The target is a DUF3786 domain-containing protein from Bacillota, possibly a single domain of it: MQYKQAYFDALRDFAAKDPAVMADLAGGRCIEDGRAIIIDYLGQHCTVTHPEGEVTVRDWPPLPHEELIIILQYLAGASGLPCREQWLSFLELPGGPHHFAPFQQEAIFPLAKALGDDSEKFLQAAETLGATKTDLGHVGAIIPAFPRLPLAFMIWLGDDEFPAKANILFDASSPTYLPTASLYMLGIAVSKRLLAAAGC

The starting binder is a nanobody, numbered sequentially along its chain: QVKLEESGGGLVQAGRSLRLSCAASEHTSSFYLMGWFRQAPGKERESVAVIQVDDDTASYADSVKGRFTISRDNAKKTLYLQMNSLKPEDTAVYYCAAKTKKNPGSWSWGQGTQVTVSS

Modelled complex:
Amino acid sequence: MQYKQAYFDALRDFAAKDPAVMADLAGGRCIEDGRAIIIDYLGQHCTVTHPEGEVTVRDWPPLPHEELIIILQYLAGASGLPCREQWLSFLELPGGPHHFAPFQQEAIFPLAKALGDDSEKFLQAAETLGATKTDLGHVGAIIPAFPRLPLAFMIWLGDDEFPAKANILFDASSPTYLPTASLYMLGIAVSKRLLAAAGC
Amino acid sequence: QVKLEESGGGLVQAGRSLRLSCAASEHTSSFYLMGWFRQAPGKERESVAVIQVDDDTASYADSVKGRFTISRDNAKKTLYLQMNSLKPEDTAVYYCAAKTKKNPGSWSWGQGTQVTVSS
């Protein structure tokens, strides 16, 4: 399994940390006297047991391993720093140029292809993930992947001369919450959930 | 296992300066992020400053912007926090923290050093 070691490392690191400190820095809440943490994940209540690291999102099927890793790492590594209200492209993330081409192929181009002609479908899908509308691109949505880690998704609609384009942007504080490899996986995961929500 | 040890805390008058040091068990170039956090009595732990090691980009809490400066010295394996124009509200235990490149998904914490700012 390609994520097996990363998942075990994330579980170990999460289990070893103080759940009250993690919750405070992550923008979540401790419950059951430290036996669980609640955070919002894509607009849904997400419960993570401590020290076990069992992740449950109400009414969702079991999450893919990459999302489990991201959630555990967000909790164990959150900085607590406020959003800087400045958007970074993936290229501007630490080490971002190294993985940019695969990020475009897996996260960006599929959005443009499937939703680039339908701003209403894009916005409706984003709303199911807790998004708020923004004026970035022709149509934009801010998706609160985590309480302190928003992503901006945007589309420039295509026409007869130019194909549609899309982009995914990260708040400038994002590197203090997750490493670039995990932001990569998060962008892809949210893009896939957007497409699924839109019926694509 | 990264080991981090803070020093340089103490009692200081408001308006004065203090420099905290954090000795790391590895060169700072082996880290992805390094930072300073603080916790006042009865309060939650909060971030003060974080530095991205690759390009030294620093981020600060609003309450310390313009007064505090985070920096590092790779050869000395040390992270610094220069605290200027100190206020009584800066009184807290200050913690050094780091994320290694090998395990960038979680913080490793130091033991803390007390800073007390008298009015």

All structures and outcomes here are computed predictions, and none comes from an experiment.

Trial 1 makes Ser106→Asp in the binder's CDR3, where the serine hydrogen-bonds to target Asp13 and rests against Ala76. The variant ranks far lower than its parent, the best design so far. It has no reliable placement on the target, plausibly because the new carboxylate repels Asp13.

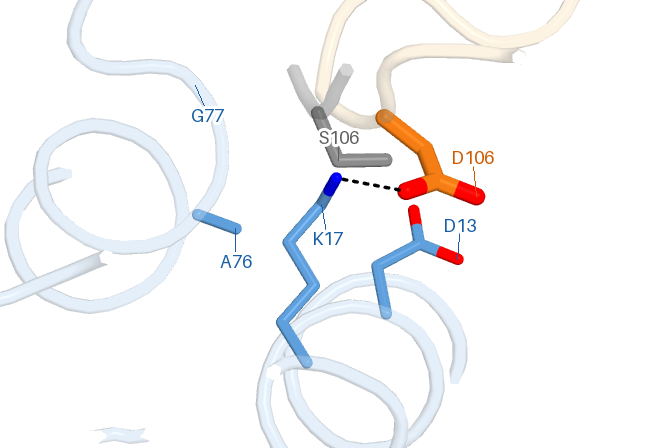
Ser106→Asp near target Asp13 and Lys17, with the old side chain gray, the new one orange and target residues blue. The close-ups each come from a single predicted structure, whose polar contacts are dashed; a bond that most other predictions lack is treated as absent in the text.

Trial 2 is Lys99→Trp, also in CDR3. The lysine hydrogen-bonds to the backbone of target Gly77 and Tyr177. Predicted binding is much poorer, and the pose becomes uncertain. A rigid indole probably cannot reproduce the flexible amine's bonds to backbone carbonyls.

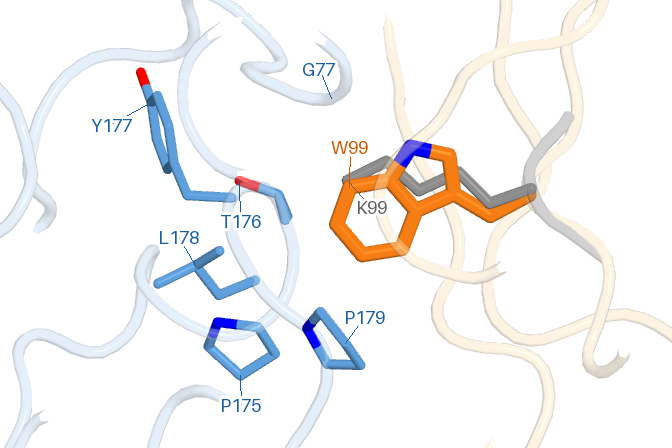
Lys99→Trp with target Gly77, Thr176 and Tyr177.

Trial 3 combines Tyr32→Phe/Ser106→Leu/Trp107→Tyr. Tyr32, in CDR1, contacts target Pro94 and Pro179 and bonds to the backbone of Pro175 and Leu178. Ser106 bonds to target Asp13, and Trp107, in CDR3, to the backbone of Gly77 and Ala78. The design ranks far lower, with no dependable pose. Each edit removes or moves a hydrogen-bond donor, so any could be responsible.

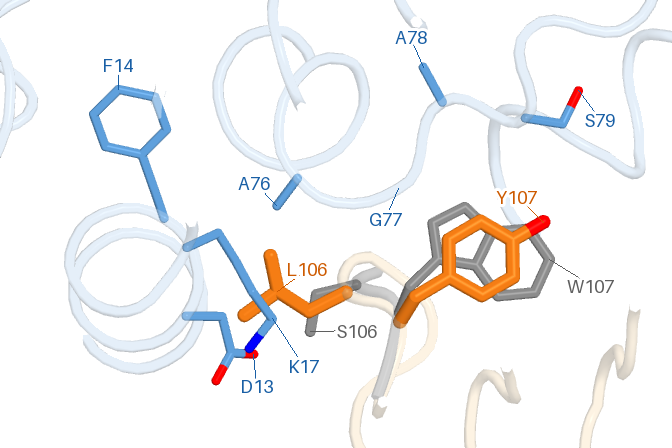
Trp107→Tyr/Ser106→Leu overlaid on the parent's pose near target Asp13, Gly77 and Ala78.

Trial 4 pairs Val50→Tyr/Lys99→Pro. Val50, in CDR2, lies against target Leu81 and Thr176, while Lys99 bonds to the target backbone. The result is a much poorer predicted binder that cannot be placed reliably. Losing the amine may suffice, though tyrosine could also crowd the valine's site.

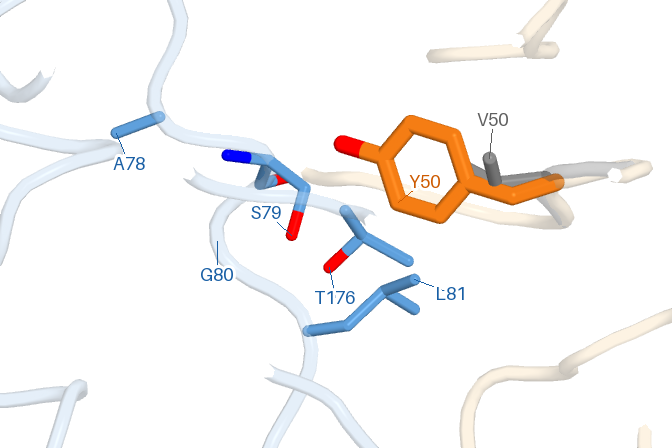
Val50→Tyr overlaid on the parent's pose near target Leu81 and Thr176.

Trial 5 tests Lys99→Met at the same contact with target Gly77 and Tyr177. It ranks far lower, and the pose is again unresolved. Methionine is similarly long and flexible, which suggests that the charged amine, missing from all three replacements, is what matters.

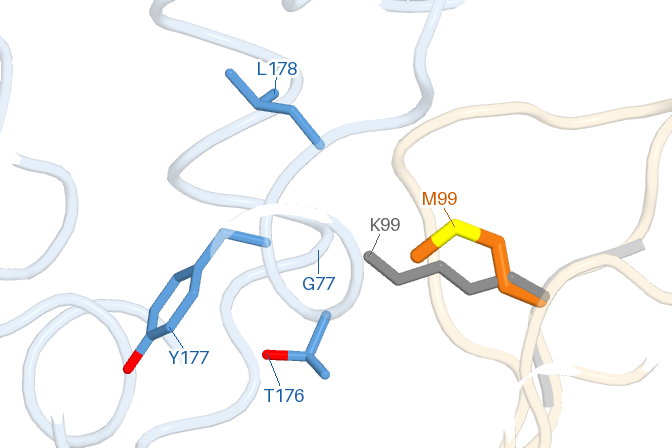
Lys99→Met overlaid on the parent's pose near target Gly77 and Tyr177.

Trial 6 introduces Gly105→Ser in CDR3, where glycine only grazes target Gln73, Ala76 and Gly77. The variant ranks far higher and becomes the parent. Ser105 meets Gln73 and hydrogen-bonds to it, likely filling an unused space and steadying the loop. This appears to outweigh losses elsewhere, including the bond from binder Ser106 to target Asp13.

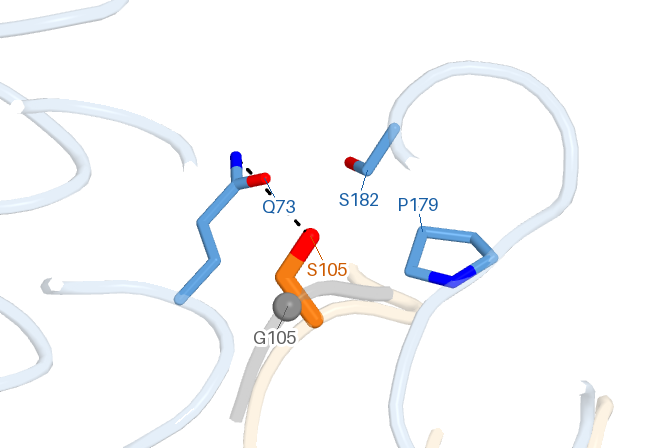
Gly105→Ser with target Gln73, Pro179 and Ser182.

Trial 7 applies Pro104→Lys/Ser105→Gly/Ser106→Asn in CDR3. The old residues touch target Pro179, Gln73, and Asp13 and Ala76, respectively. Predicted binding is much poorer. Lys104 still meets Pro179, Gly105 bonds to the Gly77 backbone and Asn106 to Lys17, but the Gln73 contact disappears. Undoing the previous edit probably contributes, as may losing proline's rigidity.

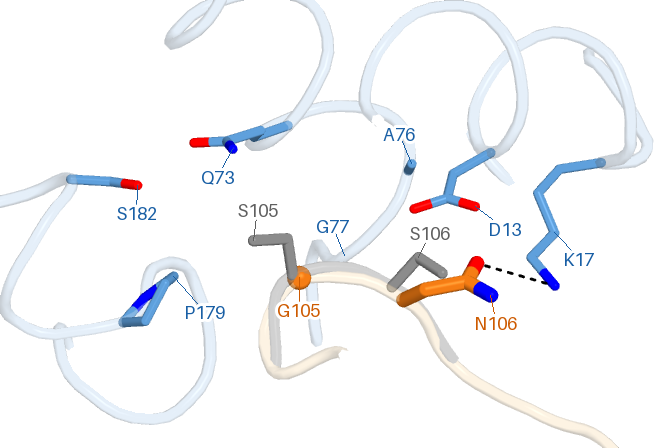
Ser105→Gly/Ser106→Asn with target Asp13, Lys17, Gln73 and Gly77.

Trial 8 makes Leu33→Asn in CDR1, where leucine sits against target Thr176. The design ranks far lower. No trustworthy pose emerges, suggesting that a small polar amide is a poor substitute for hydrophobic contact here.

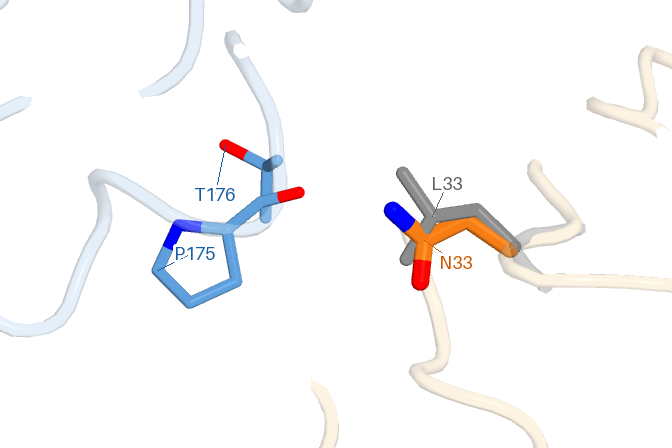
Leu33→Asn overlaid on the parent's pose near target Pro175 and Thr176.

Trial 9 combines Tyr32→Trp/Asp54→Thr/Ser106→Gly. Tyr32 touches target Pro94 and Pro179 and bonds to the Pro175 backbone, and Ser106 touches Asp13 and Ala76. Asp54, in CDR2, has no persistent contact. The variant is a much poorer predicted binder. Trp32 meets target Leu178 and Pro179 but loses the backbone bond, Gly106 makes only glancing contact, and Thr54 remains unengaged. Binder Ser105 shifts from Gln73 to Asp13, so a displaced CDR3 may be part of the cost.

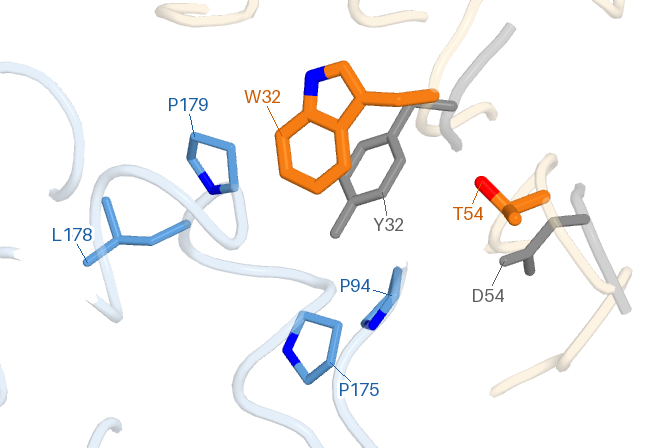
Tyr32→Trp/Asp54→Thr with target Pro94, Pro175, Leu178 and Pro179.

Trial 10 is Ser106→Arg/Trp107→Ser. Ser106 adjoins target Asp13 and Ala76, while Trp107 covers Gly77 and Ser79 and bonds to that loop's backbone. The pair ranks far lower, leaving the pose in doubt. Removing the large indole is a likely cause, although the arginine's effect cannot be separated.

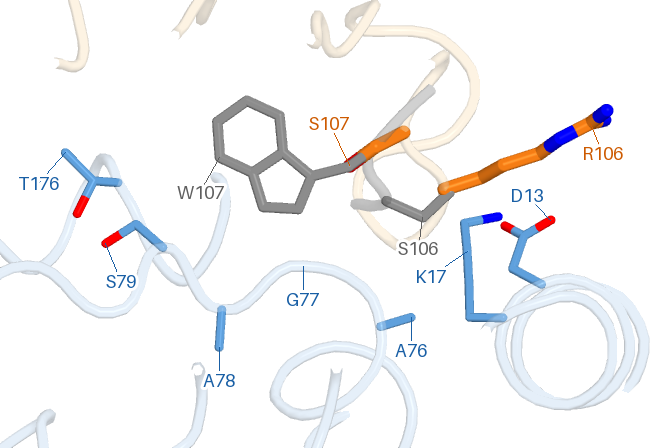
Trp107→Ser/Ser106→Arg overlaid on the parent's pose near target Asp13, Gly77 and Ser79.

Trial 11 makes Leu33→Phe/Asn103→Ser. Leu33 contacts target Thr176, and Asn103, in CDR3, hydrogen-bonds to Asp13. This is a better predicted binder, and both edits carry forward. Phe33 spans target Pro175 and Thr176, whereas Ser103 has no lasting contact. Binder Trp109 gains target Val21, and Tyr32 loses Pro94 and its bond to Pro175. The ring's broader nonpolar contact may explain the gain, but neither edit is tested alone.

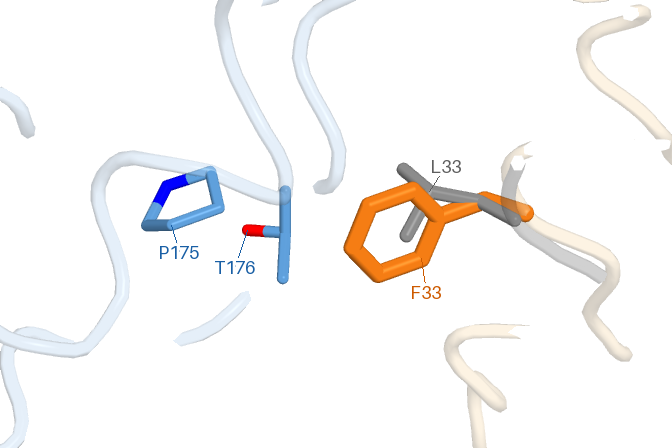
Leu33→Phe with target Pro175 and Thr176.

Trial 12 applies Phe33→Leu/Ser106→Asp, replacing the ring on target Pro175 and Thr176 and the serine beside Asp13 and Ala76. It ranks far lower. Leu33 reaches only Thr176, and Asp106 forms a salt bridge with target Lys17 but sits close to Asp13. As in trial 1, repulsion may dominate, here compounded by the smaller residue at 33.

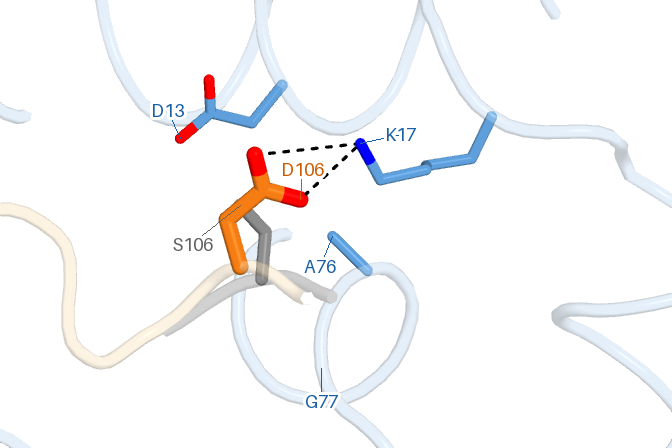
Ser106→Asp with target Asp13, Lys17 and Ala76.

Trial 13 tests Thr57→Ile at a CDR2 position with no persistent target contact. The ranking is essentially unchanged, and the parent is kept. Isoleucine does not engage the target either, which probably explains the indifference.

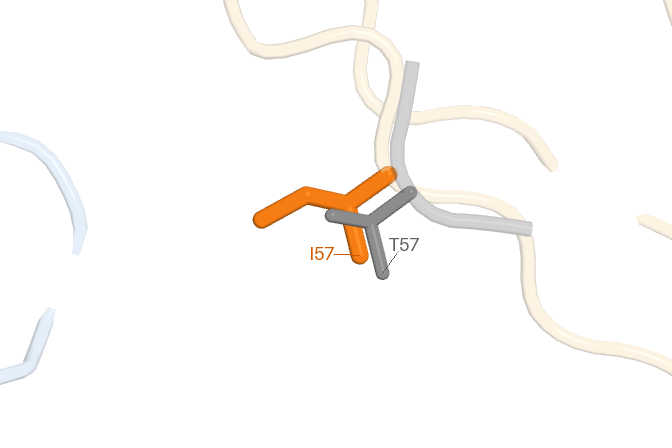
Thr57→Ile, with no target residue near enough to draw.

Trial 14 makes Phe33→Tyr at the contact with target Pro175 and Thr176. The variant ranks about level with the parent, which is retained. Tyrosine keeps the same contacts, so the ring seems to do the work and the hydroxyl to add little.

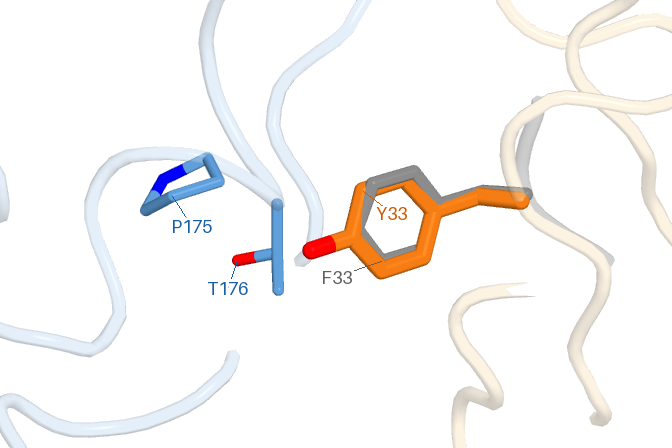
Phe33→Tyr with target Pro175 and Thr176.

Trial 15 introduces Ser59→Arg in CDR2, where serine just brushes target Leu81 and Arg84. Predicted binding is much poorer, with no reliable pose. The long, positive side chain may crowd this edge of the site or repel Arg84.

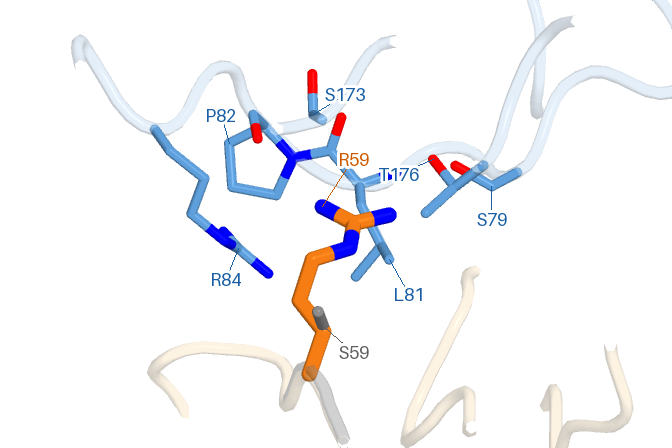
Ser59→Arg overlaid on the parent's pose near target Leu81 and Arg84.

Trial 16 combines Ala58→Pro/Ser105→Tyr/Ser106→Gln. Ala58, in CDR2, has no stable contact. Ser105 touches target Gln73 and bonds backbone to backbone with Gly77, and Ser106 touches Asp13 and Ala76. The design ranks higher and replaces the parent. Tyr105 keeps the serine's contacts and adds target Pro179, Gln106 hydrogen-bonds to both Asp13 and Lys17, and Pro58 stays unengaged. A long neutral amide plausibly suits these oppositely charged partners, though credit cannot be divided among the edits.

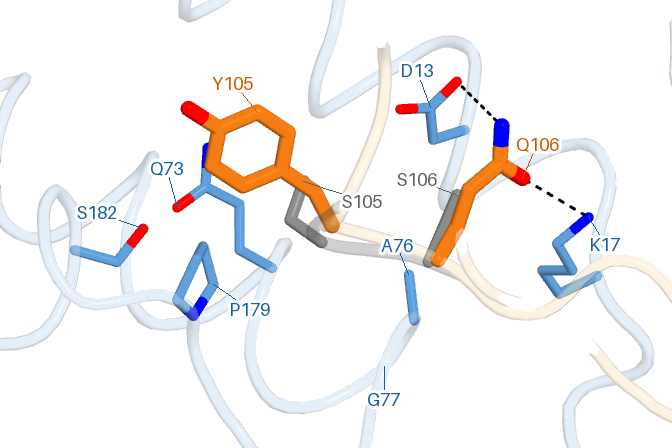
Ser105→Tyr/Ser106→Gln with target Asp13, Lys17, Gln73 and Pro179.

Trial 17 makes Tyr32→Asn/Pro104→Ile/Tyr105→Leu. All three old residues touch target Pro179, while Tyr32 also bonds to the Pro175 backbone and Tyr105 meets Gln73 and Gly77. The variant ranks far lower and has no dependable pose. Stripping the rings from around Pro179 probably dismantles a shared nonpolar patch.

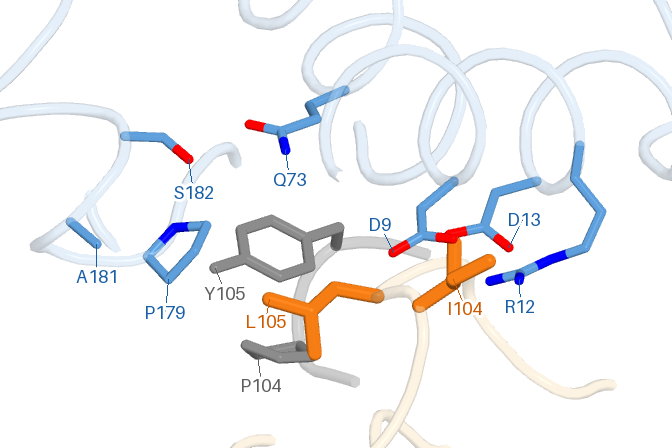
Tyr105→Leu/Pro104→Ile overlaid on the parent's pose near target Gln73 and Pro179.

The best design comes from trial 16 and carries Leu33→Phe/Ala58→Pro/Asn103→Ser/Gly105→Tyr/Ser106→Gln. It ranks far higher than the start, and its interface is predicted with confidence.

Its sequence is: QVKLEESGGGLVQAGRSLRLSCAASEHTSSFYFMGWFRQAPGKERESVAVIQVDDDTPSYADSVKGRFTISRDNAKKTLYLQMNSLKPEDTAVYYCAAKTKKSPYQWSWGQGTQVTVSS

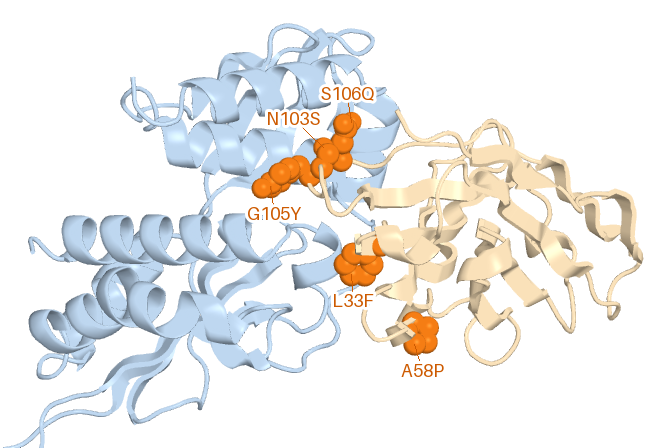
The final complex, with the target pale blue, the binder pale orange and side chains that differ from the start as orange spheres.

Against this target, the predictions favor a lysine at binder position 99 to bond to the backbone around target Gly77 and Thr176, and an aromatic ring at 33 over Pro175 and Thr176. They favor a side chain at 105 that reaches target Gln73, either serine or a tyrosine that also joins binder Tyr32 and Pro104 around Pro179. Glutamine at 106 fits between target Asp13 and Lys17, and Trp107 covers Gly77 and Ser79, though both are judged only in combined edits. Binder Val50 against target Leu81 and the unedited framework residues Phe37, Glu44, Arg45, Ser47 and Trp109 complete the modelled interface. The predictions argue against losing the amine at 99, and against aspartate at 106, glycine at 105, asparagine at 33 and arginine at 59.